# Redesigning a minibinder against a ParB/Sulfiredoxin domain-containing protein

The target was a ParB/Sulfiredoxin domain-containing protein from unclassified Euryarchaeota.

Target sequence: MRLLHAHERVDPALLDRTADEVRRDGFLKKPILVADVDYVILDGHHRYEALRALGCRRVPAYLIDYLSDVVQIGLWPEAPVKEITKEEVLRRGLADDPFPPKTTRHTLRVTLEDVFTDLEDLF

Starting binder: QRRRRYVGIIISPNGKVFLLSPNYYLAIIDEEADTIDLVVPGYEPIRVKAGSDEYEEVYEAYKRLLESQ

Folding the sequences together gives this model.
């Protein structure tokens, strides 16, 4: 059973571009964002899947206090739903019933530093 | 809202001292080994098994830190 749970599917073309970028760079430019409960991925689904496609087994992540006010949730204009809650994001992740790509939009009241992680450290 | 920039302290069962942000922390997750490396600036990462007593202690201390805010 995977520890991390995606709540959105990836766009295959964007996944390919992301994987190519990481391979060319030799590092991941920033950690993915993960809820501190249930380990649902909040942002960085393409980076997560790109690392896996490259054969990496380790993933840099910020574990964040998801149910607090530091995380605000909204929807992209193209989203196929009209309302969203943090509970529904967690439910979708745990149920393995992800949204289409580009559905939810998380914003933070804190600044997360970019932390470059060499690709060679992620195998 | 600058109140969230102070540093919390966690002492693991092995006596190691962690300095934490109350809102988030950096980790490296290994899904095959089920391990989480807790990355603390200036210190070697501390590897814990996901779901272990040690990991739960860190998580509970992190949670208590947030509640004290």
């Amino acid at each position: 059973m995977r520890l991390l749970h995606a709540h959105e599917r990836v766009d295959p073309a964007l996944l390919d571009r992301t994987a190519d970028e990481v391979r060319r760079d030799g590092f991941l430019k920033k950690p993915i964002l993960v809820a501190d409960v249930d380990y649902v991925i909040l942002d960085g689904h393409h980076r997560y899947e790109a690392l896996r496609a490259l054969g990496c087994r380790r993933v840099p992540a910020y574990l964040i206090d998801y149910l607090s006010d530091v995380v605000q949730i909204g929807l992209w204009p193209e989203a196929p739903v009209k309302e969203i809650t943090k509970e529904e994001v967690l439910r979708r992740g745990l149920a393995d019933d992800p949204f289409p790509p580009k559905t939810t939009r998380h914003t933070l009241r804190v600044t997360l530093e970019d932390v470059f992680t060499d690709l060679e450290d992620l195998f | 809202q600058r109140r969230r920039r102070y540093v919390g302290i966690i002492i693991s069962p092995n006596g190691k001292v962690f300095l934490l942000s109350p809102n988030y922390y950096l980790a490296i997750i290994d899904e095959e080994a089920d391990t989480i490396d807790l990355v603390v600036p200036g210190y070697e990462p501390i590897r814990v098994k996901a779901g272990s007593d040690e990991y739960e202690e860190v998580y509970e201390a992190y949670k208590r830190l947030l509640e004290s805010q």

Every structure and outcome here was computed, with a prediction rather than an experiment settling each comparison.

## Variant 1: positions 31 and 37

The binder received aspartate in place of Glu31 and leucine in place of Asp37. From its loop, Glu31 had lain against the target's Arg2, Leu4 and Tyr48, hydrogen-bonded to Tyr48 and the backbone of Leu3 and Leu4, and formed a salt bridge with Arg52. Asp37, on strand 4, had paired with target Arg58.

The predicted effect was much weaker binding, so the starting design remained the incumbent. The variant could not be placed reliably on the target. Aspartate may be too short to reach glutamate's partners, and leucine cannot form a salt bridge, but the two effects could not be separated.

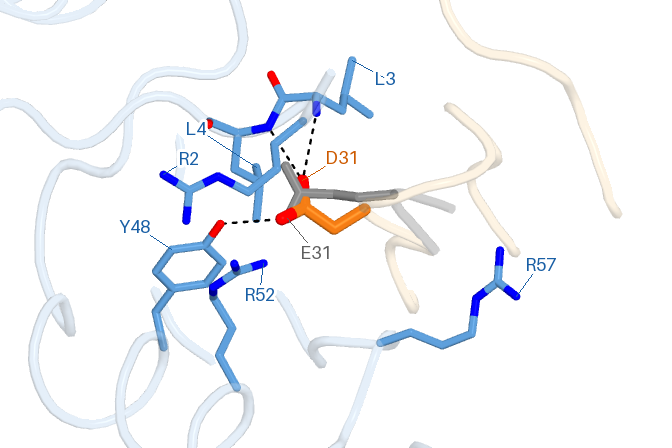
Aspartate in place of Glu31 near target Leu4, Tyr48 and Arg52, with the old side chain gray, the new one orange and target residues blue. Each close-up shows one of several predicted models, with close polar atoms joined by dashes; the discussion ignores those that don't recur across predictions.

## Variant 2: positions 36 and 50

This variant had leucine in place of Ile36, on strand 4, and valine in place of Ala50, in a loop. The old residues had rested against target Tyr39 and Leu3, respectively.

Carrying both swaps, the binder formed a stronger predicted interaction and became the incumbent. Leu36 only grazed Tyr39, Val50 still met Leu3, and the binder's Tyr62 gained a hydrogen bond to target Asp36. Valine may cover Leu3 better, or the helix bearing Tyr62 may have settled differently; neither swap was tested alone.

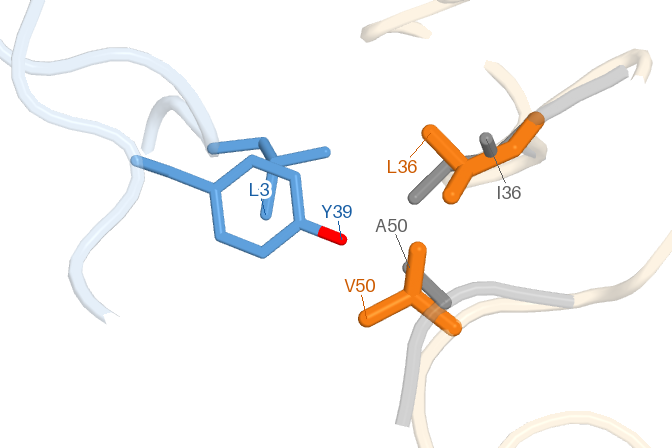
Leucine in place of Ile36 and valine in place of Ala50, with target Leu3 and Tyr39.

## Variant 3: position 23

Histidine went in place of Asn23, a loop residue that had touched target Val70 and shared a backbone hydrogen bond with Asp65.

Introducing it left predicted binding intact, and the incumbent stayed. His23 kept both contacts, presumably because a bond between backbones asks little of the side chain.

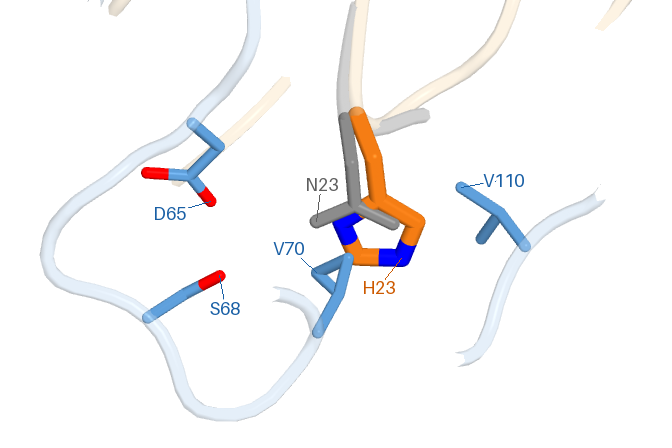
Histidine in place of Asn23, with target Asp65, Ser68, Val70 and Val110.

## Variant 4: position 28

On strand 3, phenylalanine went in place of Ile28, which had leaned on target Arg58.

With the ring in the binder, computed affinity held, and the swap was not kept. Phe28 touched Arg58 and also reached target Pro60, Thr117 and Leu122. Binder Tyr24 gained a hydrogen bond to the backbone of target Thr111, while binder Asp30 came away from Arg58. The wider contact evidently brought no net benefit.

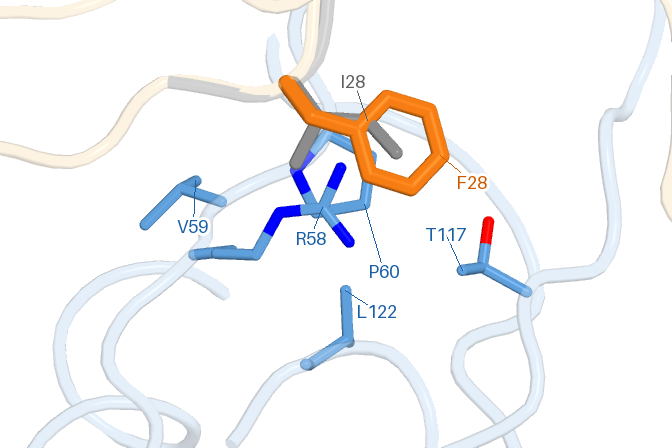
Phenylalanine in place of Ile28, with target Arg58, Pro60, Thr117 and Leu122.

## Variant 5: position 24

Next came histidine in place of Tyr24, a strand 3 residue that had nestled against the target's Tyr62, Ile64, Val110 and Leu112.

This variant was predicted to bind about as well as the incumbent, which stayed. His24 lost Val110 but kept the other partners, suggesting that a smaller ring can cover enough of this hydrophobic patch.

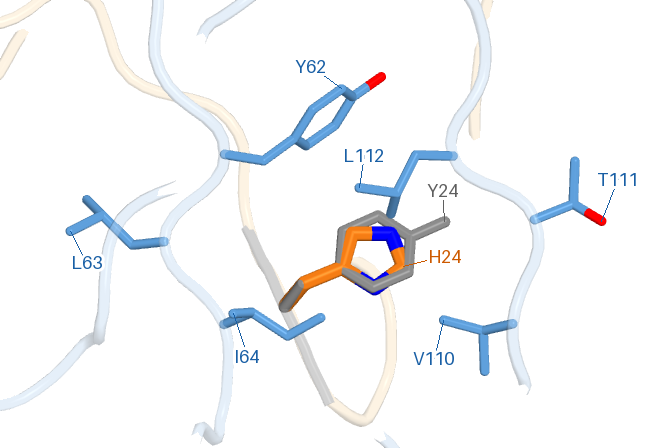
Histidine in place of Tyr24, with target Tyr62, Ile64, Val110 and Leu112.

## Variant 6: positions 24 and 33

Histidine in place of Tyr24 was combined with glutamate in place of Ala33. The tyrosine had covered the hydrophobic patch, while the alanine, in a loop, had only brushed target Arg57.

The computed effect on binding was neutral, and neither swap went forward. His24 again lost target Val110, and Glu33 formed a salt bridge with Arg57. That bridge may have added little because binder Asp30 and Glu32 already engaged the same arginine.

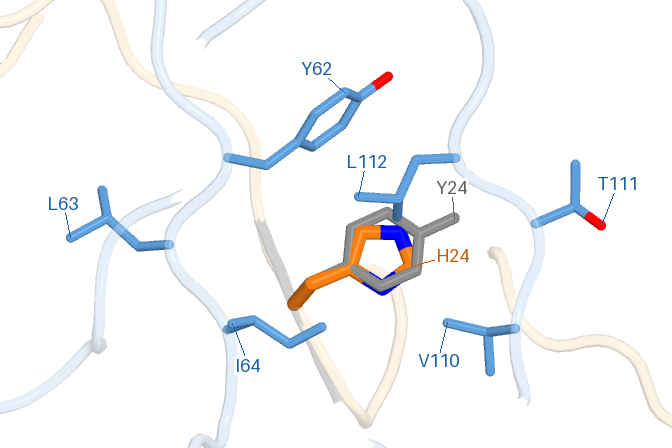
Histidine in place of Tyr24, beside target Tyr62, Ile64, Val110 and Leu112.

## Variant 7: positions 23 and 24

Histidines went in place of both Asn23, which had contacted target Asp65 and Val70, and Tyr24, which had sat on the hydrophobic patch.

Modelled binding became neither stronger nor weaker, so the incumbent stood. His23 kept the old contacts and added a hydrogen bond to Asp65, while His24 gave up target Val110. Since each swap had been neutral alone, simple tolerance seemed likelier than a gain cancelling a loss.

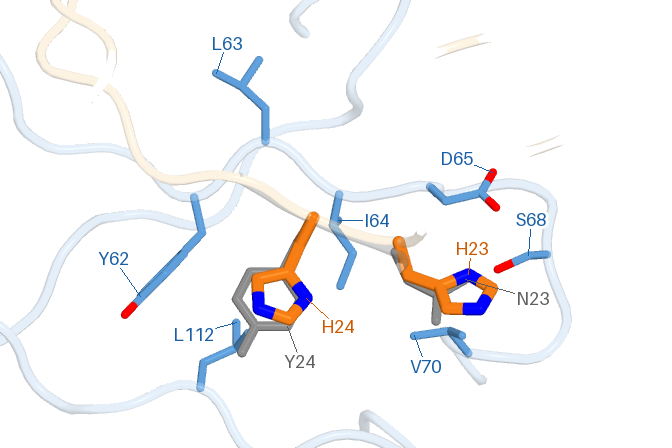
Histidines in place of Asn23 and Tyr24, with target Tyr62, Ile64, Asp65, Val70 and Leu112.

## Variant 8: positions 25 and 32

The swaps were leucine in place of Tyr25 and lysine in place of Glu32. On strand 3, Tyr25 had lain against target Leu63 and bonded to it backbone to backbone; in the following loop, Glu32 had made a salt bridge with target Arg57.

The binder's predicted interaction matched the incumbent's, and the pair was set aside. Leu25 kept only the backbone bond, and Lys32 still touched Arg57 despite their like charges. Binder Lys63 gained a salt bridge with target Asp65, binder Asn23 took over target Val110 from Tyr24, and binder Tyr62 lost its hydrogen bond to target Asp36. These shifts may have balanced out.

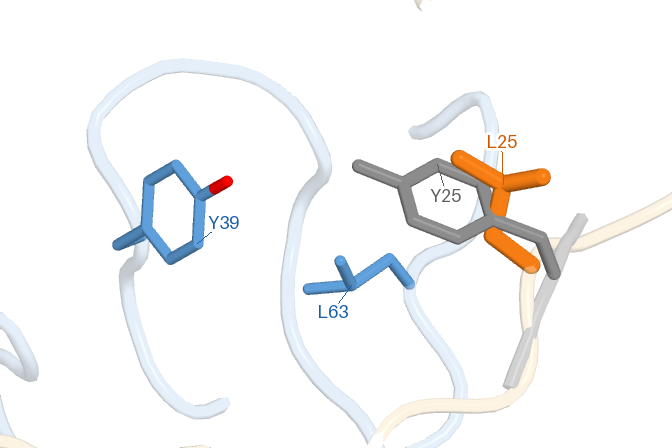
Leucine in place of Tyr25, with target Tyr39 and Leu63.

## Variant 9: position 33

Glutamate in place of Ala33, the loop residue that had skimmed target Arg57, was now tried alone.

Introducing it left computed binding about the same, and it was not adopted. The salt bridge with Arg57 reappeared, and binder Glu31 gained a backbone hydrogen bond to that arginine, while binder Tyr62 lost its packing against target Asp36. Another acid here again looked redundant.

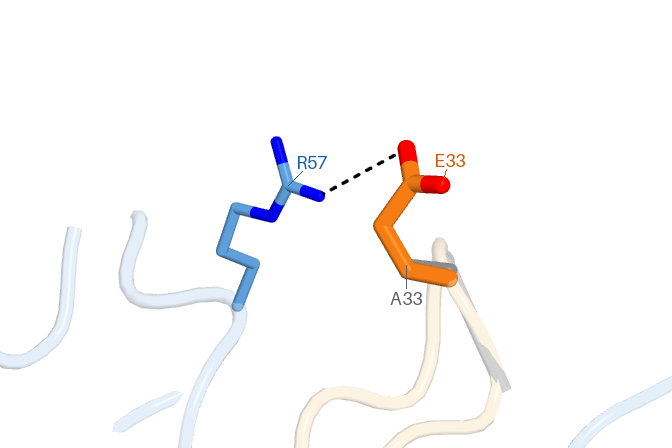
Glutamate in place of Ala33, with target Arg57.

## Variant 10: position 66

In the binder's helix, asparagine went in place of Leu66, which had pressed against target Asp65.

With this swap in the binder, predicted affinity rose, and the variant became the incumbent. Asn66 stayed against Asp65 and added a hydrogen bond to it. A polar amide is probably a better neighbour for a carboxylate than leucine, which screens the charge from water and offers no bond in return.

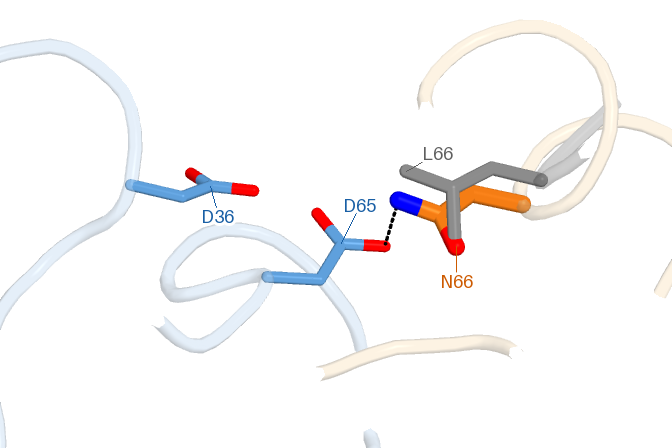
Asparagine in place of Leu66, with target Asp36 and Asp65.

## Variant 11: positions 24 and 62

The binder received glutamate in place of Tyr24 and alanine in place of its own Tyr62. Tyr24 had occupied the hydrophobic patch; Tyr62, on the helix, had lain against target Asp36 and hydrogen-bonded to it and to the backbone of Asp65.

Versus the incumbent, this was predicted to be a far weaker binder, and it was dropped. Glu24 retained only target Ile64 and Leu112, and Ala62 made no lasting contact, although binder Ile28 and Leu36 picked up target Pro60 and Leu63, respectively. Placing a charge on the patch, removing the helix's tyrosine, or both could explain the fall.

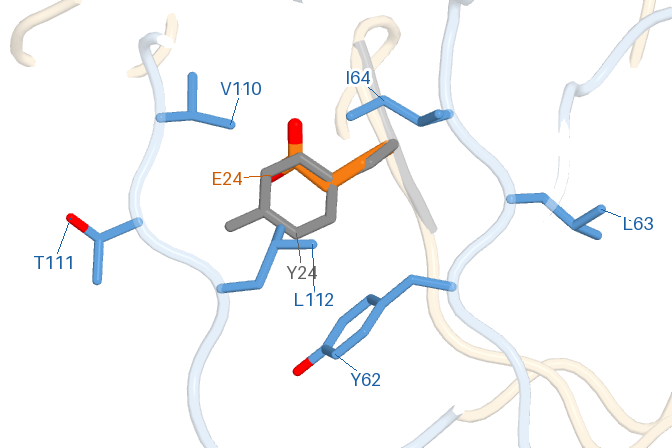
Glutamate in place of Tyr24, with target Tyr62, Ile64, Val110 and Leu112.

## Variant 12: positions 18 and 24

Leucine in place of Phe18 accompanied histidine in place of Tyr24. Phe18, on strand 2, had made no consistent target contact, whereas Tyr24 had lain on the hydrophobic patch.

The pair was neutral for predicted binding and was not retained. Leu18 also stayed out of the interface, and His24 once more lost only target Val110. A ring at position 24 again seemed sufficient.

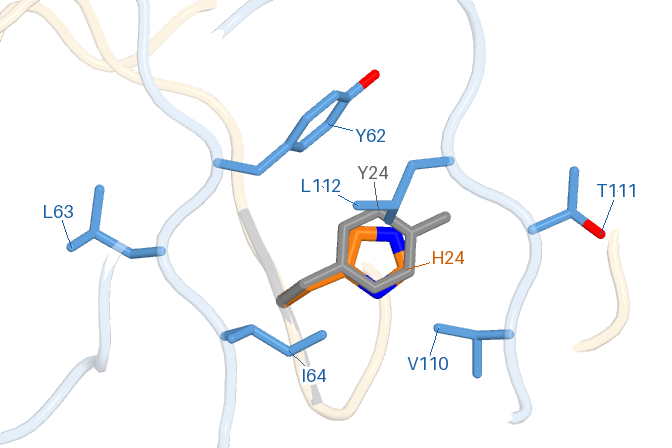
Histidine in place of Tyr24, near target Tyr62, Ile64, Val110 and Leu112.

## Variant 13: position 4

Proline went in place of Arg4, a loop residue near the binder's amino terminus with no regular partner on the target.

The expected effect was no real change in binding, and the incumbent remained. Pro4 found no partner either, so lost charge and added stiffness here probably mattered little to the interface.

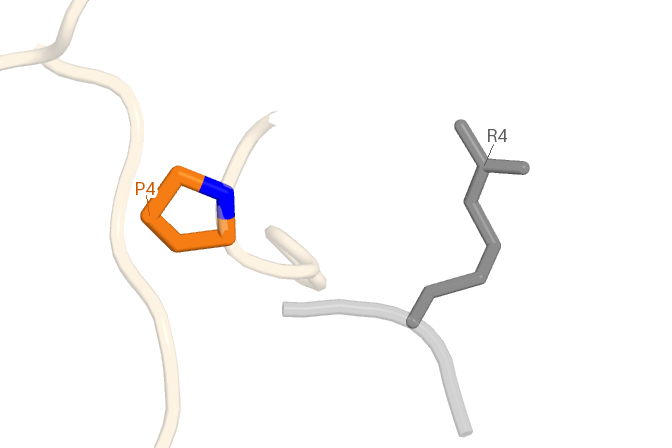
Proline in place of Arg4, with the old binder overlaid on the new pose and no target residue near enough to draw.

## Variant 14: positions 26 and 47

This variant had aspartate in place of Leu26 and isoleucine in place of Arg47. Leu26, on strand 3, had fitted against the target's Pro31, Tyr62 and Val115; Arg47, on strand 5, had sat near the like charge of target Arg58.

Carrying these swaps, the binder formed a weaker modelled interaction than the incumbent, which stayed. Asp26 touched only target Tyr62, and Ile47 had no stable contact. Binder Asn66 lost its hydrogen bond to target Asp65, while binder Asn23 gained target Val110. Charging a hydrophobic contact is a plausible cause, but a cost from the swap at 47 could not be excluded.

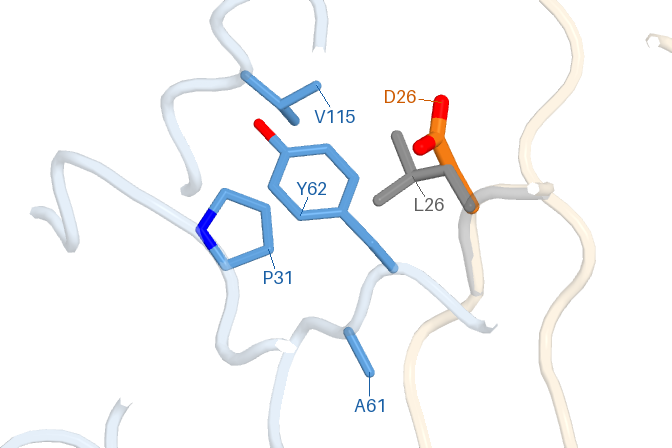
Aspartate in place of Leu26, with target Pro31, Ala61, Tyr62 and Val115.

## Variant 15: positions 5 and 32

The swaps, both in loops, were proline in place of Arg5 and glutamine in place of Glu32. Arg5 had lacked a steady partner, while Glu32 had paired with target Arg57.

When both went into the binder, predicted affinity held, and neither was kept. Pro5 stayed out of contact, while Gln32 lay against Arg57 and hydrogen-bonded to it. As lysine had suggested, position 32 did not seem to need a negative charge.

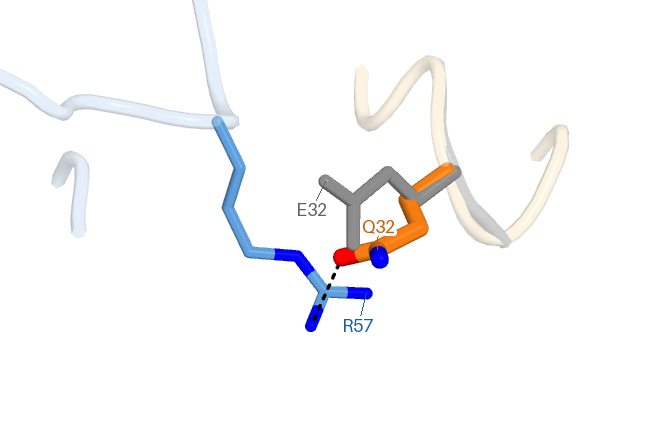
Glutamine in place of Glu32, with target Arg57.

## Variant 16: position 30

Lysine went in place of Asp30, a strand 3 residue that had formed a salt bridge with target Arg57 and touched Arg58.

The variant was computed to be about as good a binder as the incumbent and did not replace it. Lys30 still touched Arg58, but the bridges to Arg57 from binder positions 30 and 32 both disappeared. Binder Tyr59 gained a hydrogen bond to the backbone of target Asp36. That bond may have compensated, or the bridges may have been worth little.

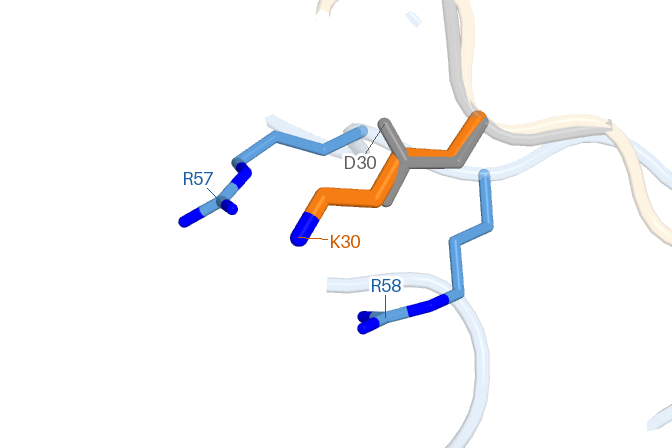
Lysine in place of Asp30, with target Arg57 and Arg58.

## Variant 17: position 59

On the helix, aspartate went in place of Tyr59, which had made only glancing contact with target Asp36 and Val37.

The predicted effect on binding was neutral, leaving the incumbent unchanged. Asp59 made no persistent contact, consistent with a peripheral position. Binder Asn66 lost its hydrogen bond to target Asp65 at no evident cost, so that bond alone may not explain asparagine's earlier advantage.

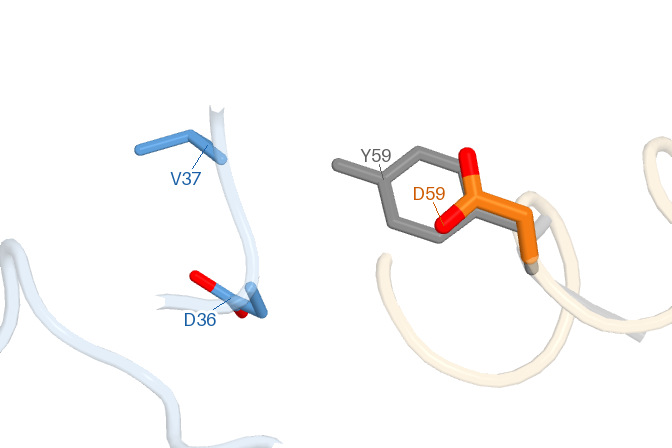
Aspartate in place of Tyr59, with target Asp36 and Val37.

## The final design and what the target wants

The best design was variant 10, carrying leucine in place of Ile36, valine in place of Ala50 and asparagine in place of Leu66. It was predicted to bind far better than the starting design, with a confidently modelled interface.

Final binder: QRRRRYVGIIISPNGKVFLLSPNYYLAIIDEEADTLDLVVPGYEPIRVKVGSDEYEEVYEAYKRLNESQ

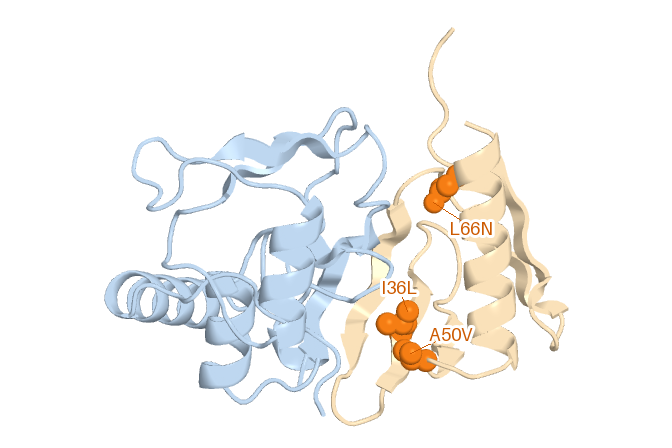
The whole final complex, with the target pale blue, the binder pale orange and the side chains that differ from the start as orange spheres.

The predictions favor a binder that lays a strand alongside the target's, with the backbones of binder residues 23, 25, 27 and 29 bonded to target Asp65, Leu63, Ala61 and Val59. Along it, they favor a ring at 24, either tyrosine or histidine, and a hydrophobic residue such as leucine at 26. Beyond it, they favor keeping Glu31 against target Tyr48 and Arg52, Asp37 against target Arg58, and the helix's Tyr62 against target Asp36. The predicted gains came from a polar amide at 66 beside target Asp65, and from Leu36 and Val50 together.

The changes to avoid, on these predictions, are acids at 24 or 26, a shorter side chain at 31, and removal of Asp37 or the binder's Tyr62, though each warning rests on a double swap. Adding or removing salt bridges to target Arg57, enlarging binder residue 28 and altering positions with little target contact all made little predicted difference.